# Editing a minibinder against a DUF1440 domain-containing protein

## The starting design

The starting design is a 70-residue minibinder with three helices, modelled against a DUF1440 domain-containing protein from a Chloroflexota bacterium.

Target sequence: MRGIRIISGSDFSFRKLFKGAAAGFAATAPMSLTMLIGWTLLPKREKYPLPPRLITEEITERVGIEDDMTEAQLVGLTIFSHFGYGALFGSIYAPLSERLPMHSSLKGGFAGLAVWVGSYLGWLPAVGILSPATRHPWRRNLLMILAHLVWGVTLGEMTRKLIAEDQE

Starting binder sequence: SDDDFYTENYVYDDDPVLKKYLARRKKRKAKLIAAGKDPDDDEFLKNYEGMDPYQNFMMKLFKKLLLGEN

Predicted structure:
Amino acid sequence: MRGIRIISGSDFSFRKLFKGAAAGFAATAPMSLTMLIGWTLLPKREKYPLPPRLITEEITERVGIEDDMTEAQLVGLTIFSHFGYGALFGSIYAPLSERLPMHSSLKGGFAGLAVWVGSYLGWLPAVGILSPATRHPWRRNLLMILAHLVWGVTLGEMTRKLIAEDQE
Amino acid sequence: SDDDFYTENYVYDDDPVLKKYLARRKKRKAKLIAAGKDPDDDEFLKNYEGMDPYQNFMMKLFKKLLLGEN
């Protein structure tokens, strides 16, 4: 009987999800740095706030808590939500990436682009939290795409290493 | 005059998301003034340099982590 390698449900459910989440969380740091440095290089007319802050303010306003939050609390929530978003998609990436016979950096890069498309051309403008990316200055779109590529490549390499270490 | 600098940084005034951000920012400054505080002395608003408070905090954090602070 040829063994169809049945990937264990426990490996799929817990260990890979956690490793993906950790990698996605960690990858958000170089992503954030890319956004911040790139922001300083933008023309003055394009130097409005980065998406993590805009998204957080809009959501907290819709939930009805924004007026009661201090700046420190909003900053903290912005960080938590940004890194949490990275962790969430990292946890989705890890099990799915094993189904793609591609180099880990390439898989991660495509994942980063997919997240950018789904977010900035998808649900964020669909619910009106951000204007659609088609209305953003091209330099800001390039910056956001680059940041998501940095996140995705970092995620892909870190996830590969974490899974390889576990098998040793 | 510092508000004029921020206005120049938000050239896309037609964007309703940016308009809401500016309105919320003005409201936060007004709350500080009503509490007897100077918004230009607020740790998260001081030395803003066109950065929102999230950006300002994160830039300080990365400078500390990458350049070291002893």

Binder helix 3 lies on a largely hydrophobic surface that includes target L33, L36, V75 and I79. Helix 2 presents arginines and lysines to an acidic patch formed by target E57, E58, E61, E66, D67 and E71. Helix 1 and the following loop rest near target K44, R45 and Y48.

All structures and binding outcomes here come from calculation, not experiment. Each step edits the incumbent, the best design so far, and is compared with it. Edited residues always belong to the binder, and their partners are marked as the target's.

## Helix 2 and the first loop

Step 1 combines E8→Q, K27→T and D52→N. E8 grazes target R45, K27 forms a salt bridge with target D67, and D52 lies against target P49 and R53. Predicted binding is reduced. The binder shifts, Q8 and T27 have no stable partner, and N52 keeps only target P49. Removing charges that complement the target may be responsible, though no edit is isolated.

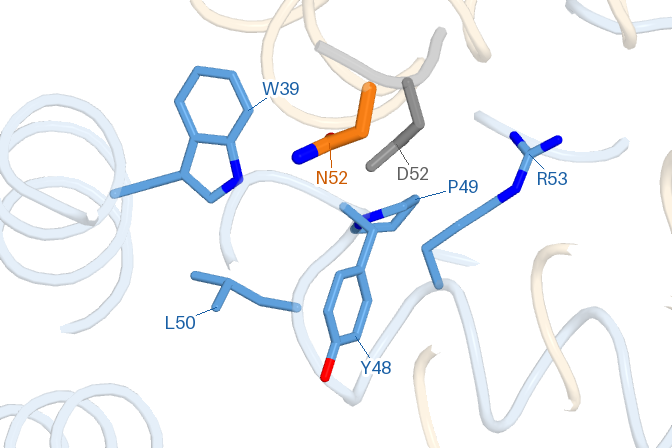
D52→N near target P49 and R53, with the old side chain gray, the new one orange and target residues blue. Here and below, any dashes link polar atoms that lie close in one sampled model; the text counts only contacts that most of the models share.

Step 2 makes D15→F, Y21→L and R28→Q. D15 hydrogen-bonds to target S131, Y21 rests on target P49, L54 and E57, and R28 pairs with target E66 and E71. The calculation shows no clear preference, so the incumbent stays. F15 loses its partner, L21 meets target R53 and E57, and Q28 keeps only a hydrogen bond to the target M69 backbone. Relief of repulsion between R28 and target R53 may offset the lost salt bridges.

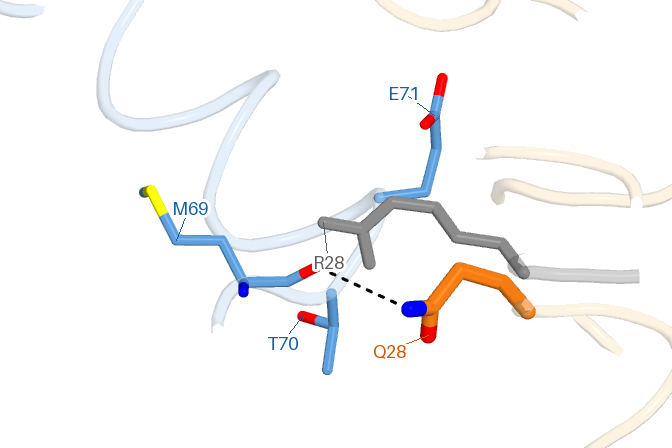
R28→Q near target M69, T70 and E71, with the old binder laid onto the new pose.

Step 3, V11→A, shortens a side chain that leans on target R45. Predicted binding is unchanged. Alanine hardly reaches the arginine, suggesting that this contact contributes little.

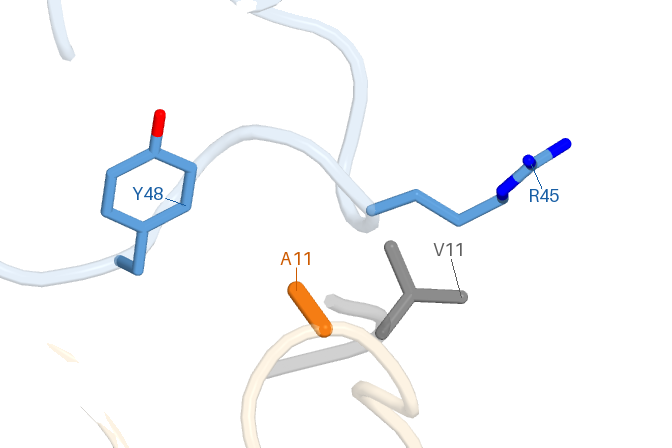
V11→A beside target R45 and Y48.

Step 4 introduces L18→P, R24→Y and R28→P. L18 contacts target Y48 and L54, R24 forms salt bridges with target E57, E58 and E61, and R28 with target E66 and E71. The variant is less likely to bind, by the model. The pose moves and both arginines' salt bridges vanish. Proline also lacks the backbone NH that helical hydrogen bonding needs, so distortion of helix 2 may contribute.

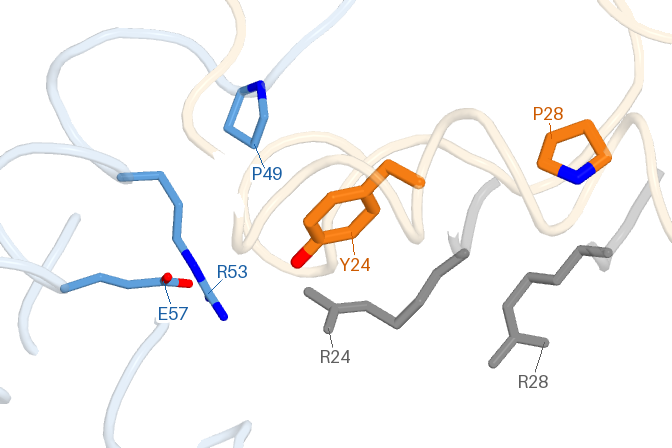
R24→Y and R28→P near target R53 and E57, with the old binder laid onto the new pose.

Step 5 applies E8→T, Y12→F and K31→L. E8 brushes target R45, Y12 sits against target Y48 and P137, and K31 hydrogen-bonds to the target D67 backbone. The predicted effect is neutral. F12 keeps the same packing, while T8 and L31 make little or no contact. The tyrosine hydroxyl and the lysine's hydrogen bond both appear dispensable here.

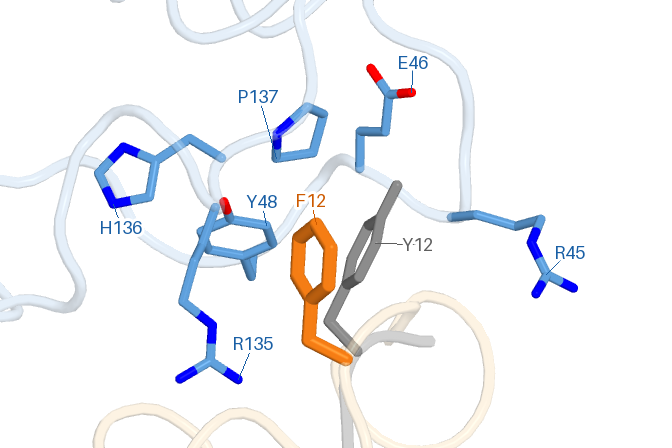
Y12→F among target Y48, R135, H136 and P137.

## The second loop, helix 3 and surrounding contacts

Step 6, L45→Y, replaces a leucine that only skims target E71. The result is a predicted gain, and this design becomes the incumbent. Y45 hydrogen-bonds to target E71. Tyrosine's longer reach and polar tip probably suit this acidic neighbor better than leucine's purely nonpolar side chain.

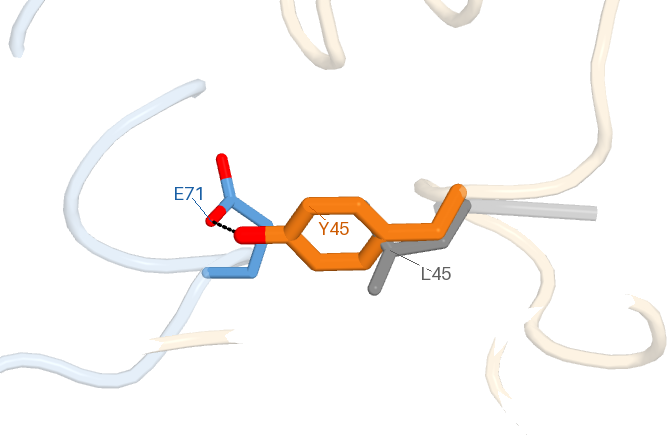
L45→Y beside target E71.

Step 7, Y54→L, alters a residue set among target P52, R53, T78 and I79. The predicted loss is large. L54 touches only target H82, and nearby D52 and P53 lose contacts too. The aromatic ring seems to fill a space that leucine cannot, while holding the start of helix 3 in place.

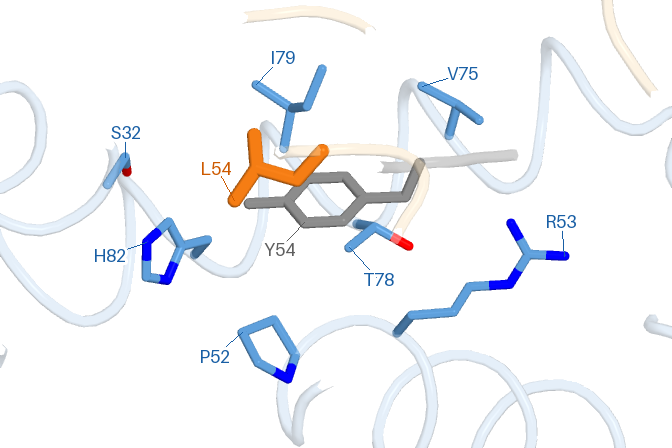
Y54→L among target P52, R53, T78, I79 and H82.

Step 8 brings together F5→L, K31→E and F62→I. F5 rests on target K44 and K47, K31 binds target D67, and F62 covers target S32, L33 and L36. The combination is disfavored by the calculation. L5 and E31 lose their partners, and I62 no longer reaches target S32. Smaller hydrophobic side chains and an acid facing the acidic patch are both plausible causes.

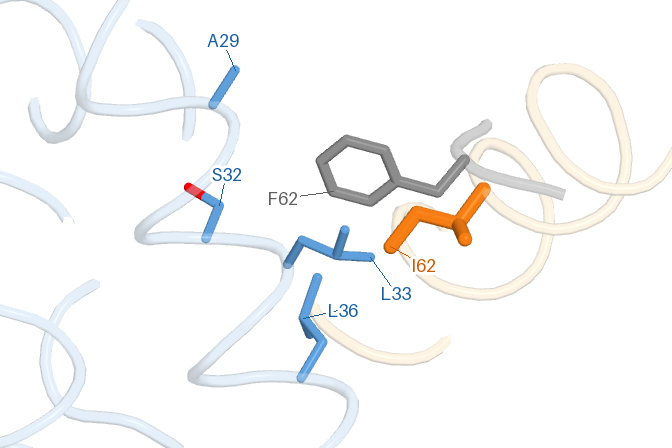
F62→I near target S32, L33 and L36.

Step 9 makes Y12→F, R24→Q and R28→E. Y12 contacts target Y48 and P137, while the arginines pair with glutamates across the acidic patch. Predicted binding is sharply reduced. Their salt bridges disappear, and E28 sits near the like charge of target E71. Since F12 is tolerated in step 5, the arginine edits are the likelier cause.

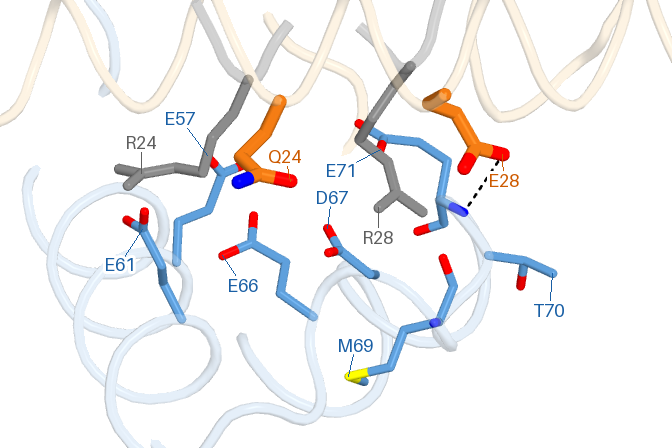
R24→Q and R28→E facing target E57, E61, E66 and E71.

Step 10, S1→D, changes the N-terminal residue, which has no lasting contact with the target. The design is about as likely to bind as before, by the model. D1 also stays unengaged, which probably explains the indifference.

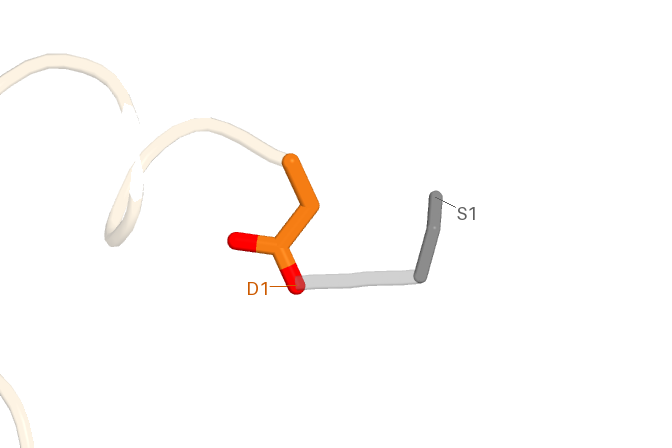
S1→D, with the old binder laid onto the new pose and no target residue close enough to draw.

Step 11, G50→P, edits a loop glycine that lightly touches target W39. The predicted effect is negative. P50 lies against the tryptophan, and Q55 gains a hydrogen bond to the target L50 backbone, so the contacts do not explain the loss. The loop may need a backbone conformation that proline cannot adopt.

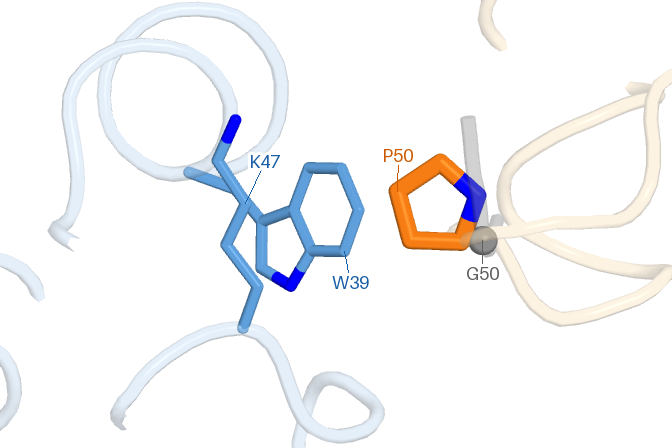
G50→P near target W39 and K47.

## The acidic patch and adjoining loops

Step 12, R24→K, swaps the basic residue that pairs with target E57, E58 and E61. Predicted binding is reduced. K24 forms salt bridges with target E61 and E66 instead, and R28 loses its hydrogen bonds to the target backbone. Charge alone seems insufficient: arginine's broad guanidinium group may span these carboxylates better than lysine's amine.

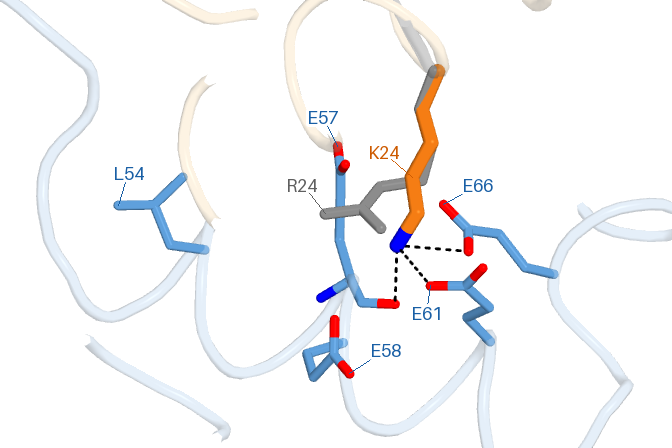
R24→K among target E57, E58, E61 and E66.

Step 13, Y10→V, removes a ring that only brushes target K44, R45 and Y48 in the incumbent. There is no clear predicted gain or loss. V10 still grazes target K44 and R45, consistent with a peripheral position.

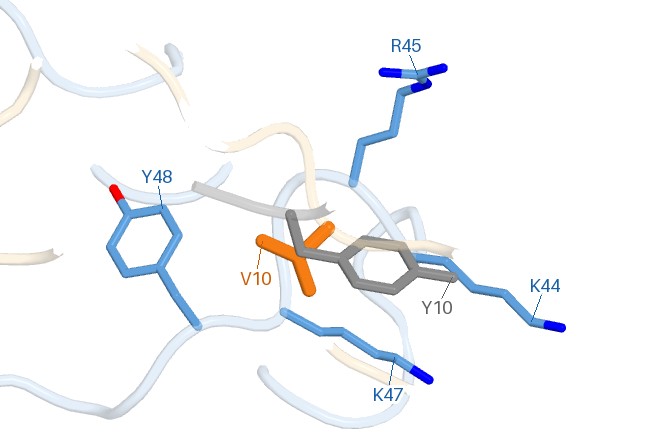
Y10→V near target K44, R45 and Y48.

Step 14 combines D15→E, L32→F and E49→G. D15 hydrogen-bonds to target S131, L32 has no stable target partner, and E49 skims target W39. Predicted binding is improved, and all three edits pass into the new incumbent. E15 keeps the hydrogen bond, while F32 and G49 make no lasting contact. Elsewhere, R28 trades backbone hydrogen bonds for a salt bridge with target E57, and Y45 bonds to the target E71 backbone. The benefit may be indirect and cannot be assigned to one edit.

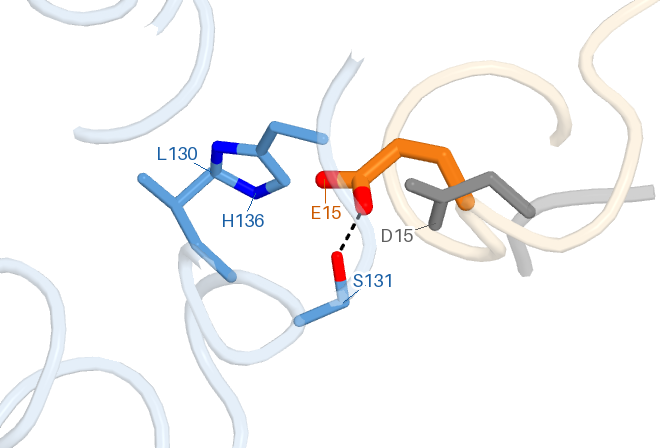
D15→E near target L130, S131 and H136.

Step 15 applies G50→P to this incumbent, where the glycine still only grazes target W39. The edit is disfavored by the calculation. P50 again meets the tryptophan, but the distant Y10 and Y12 lose contacts. A loss in both backgrounds supports the inference that this loop needs more freedom than proline allows.

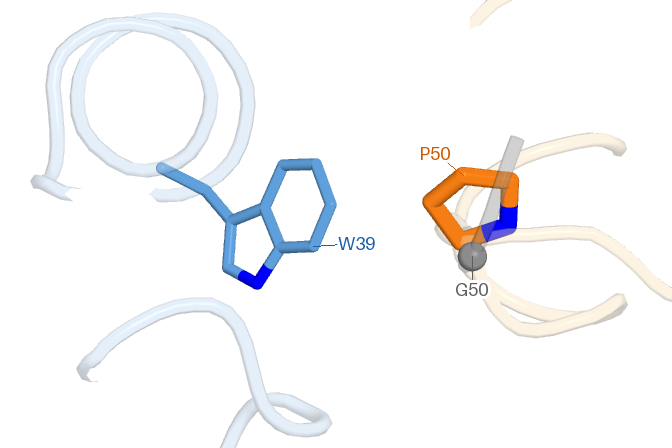
G50→P beside target W39.

Step 16 introduces T7→D, V11→A and L18→F. T7 has no stable partner, V11 touches target R45, and L18 touches target Y48. Predicted binding is essentially unchanged. F18 extends to target P49, but Y10 and Y12 lose their packing on target Y48, so gains and losses may cancel.

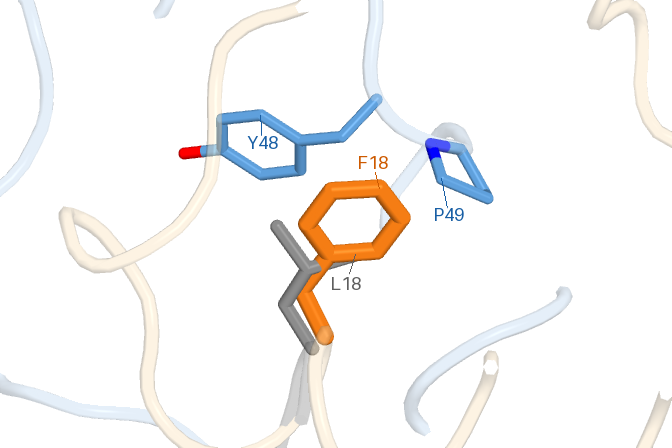
L18→F against target Y48 and P49.

Step 17 makes K20→E, Y45→E and M51→P. K20 pairs with target E58 and E61, Y45 packs and hydrogen-bonds at target E71, and M51 lies on target W39. The variant is much less likely to bind, by the model. All three positions lose most or all of their contact. The new glutamates probably repel the acidic patch, and proline may constrain the loop, but their shares cannot be separated.

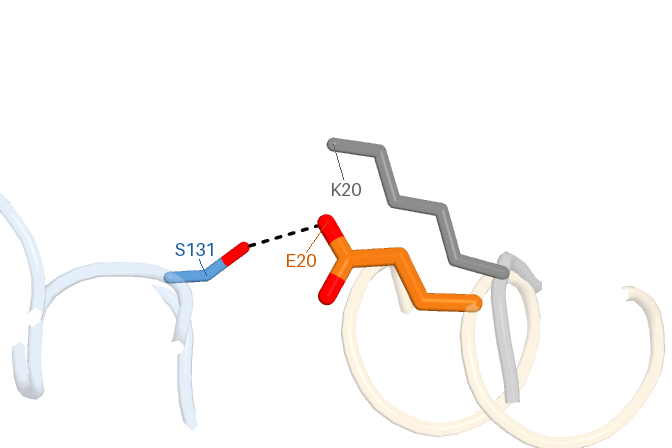
K20→E near target S131, with the old binder laid onto the new pose.

Step 18 makes V11→A alone, at a valine still resting on target R45. The predicted effect is negligible. This time alanine keeps the contact, and the result again suggests that valine's extra bulk is unnecessary.

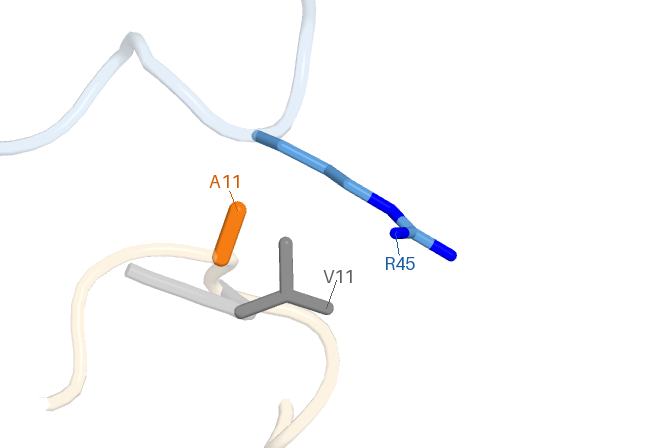
V11→A beside target R45.

Step 19 applies F44→Y, Y45→Q and Q55→L. F44 contacts target E71, A72 and V75, and Y45 binds target E71. Q55 lies among target L36, W39 and L50, hydrogen-bonding to the L50 backbone. The outcome is a predicted loss. Y44 and Q45 disengage, and L55 keeps the packing but not the hydrogen bond. Either the loop's release or the missing bond could account for it.

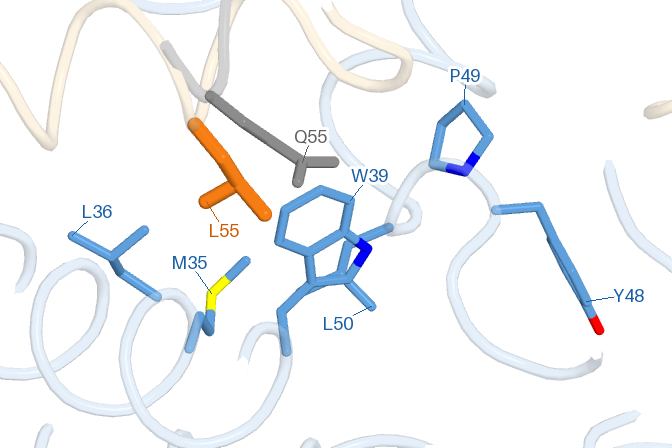
Q55→L among target L36, W39 and L50.

## The final design and its interface

The best design is the incumbent from step 14, carrying D15→E, L32→F, L45→Y and E49→G. Its modelled interface is confident, and its predicted binding is greatly improved over the start.

Final binder sequence: SDDDFYTENYVYDDEPVLKKYLARRKKRKAKFIAAGKDPDDDEFYKNYGGMDPYQNFMMKLFKKLLLGEN

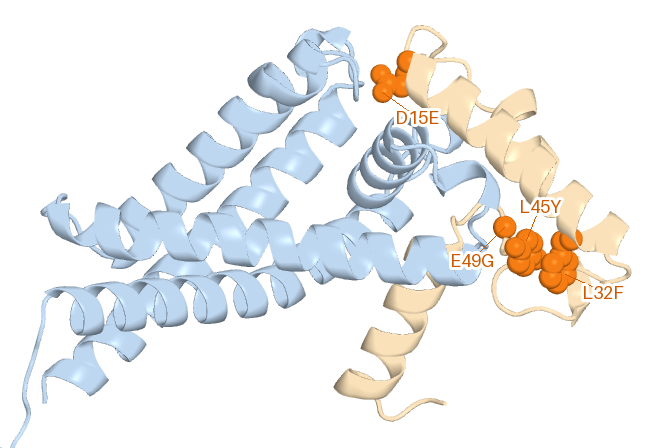
The final complex, with the target pale blue, the binder pale orange and side chains that differ from the start as orange spheres.

The predictions favor a binder that pairs hydrophobic packing on helix 3 with positive charge on helix 2. Single edits give the clearest evidence. Tyrosine is preferred to leucine at binder position 54, among target P52, R53, T78 and I79, and at position 45, where it hydrogen-bonds to target E71. At position 24, arginine suits the target's glutamate cluster better than lysine.

Combined edits give weaker support for keeping K20, K27 and R28 facing the acidic patch, D52 beside target R53, F44 and F62 on nonpolar surface, and Q55 bonded to the target backbone. Binder F57, M58 and M59 add hydrophobic packing but are untested. Positions 1, 10 and 11 tolerate the substitutions tried.

The calculation disfavors shrinking Y54 to leucine and placing proline at position 50. Variants that put prolines in helix 2, or glutamates opposite the acidic patch at positions 20, 28, 31 or 45, also show predicted losses.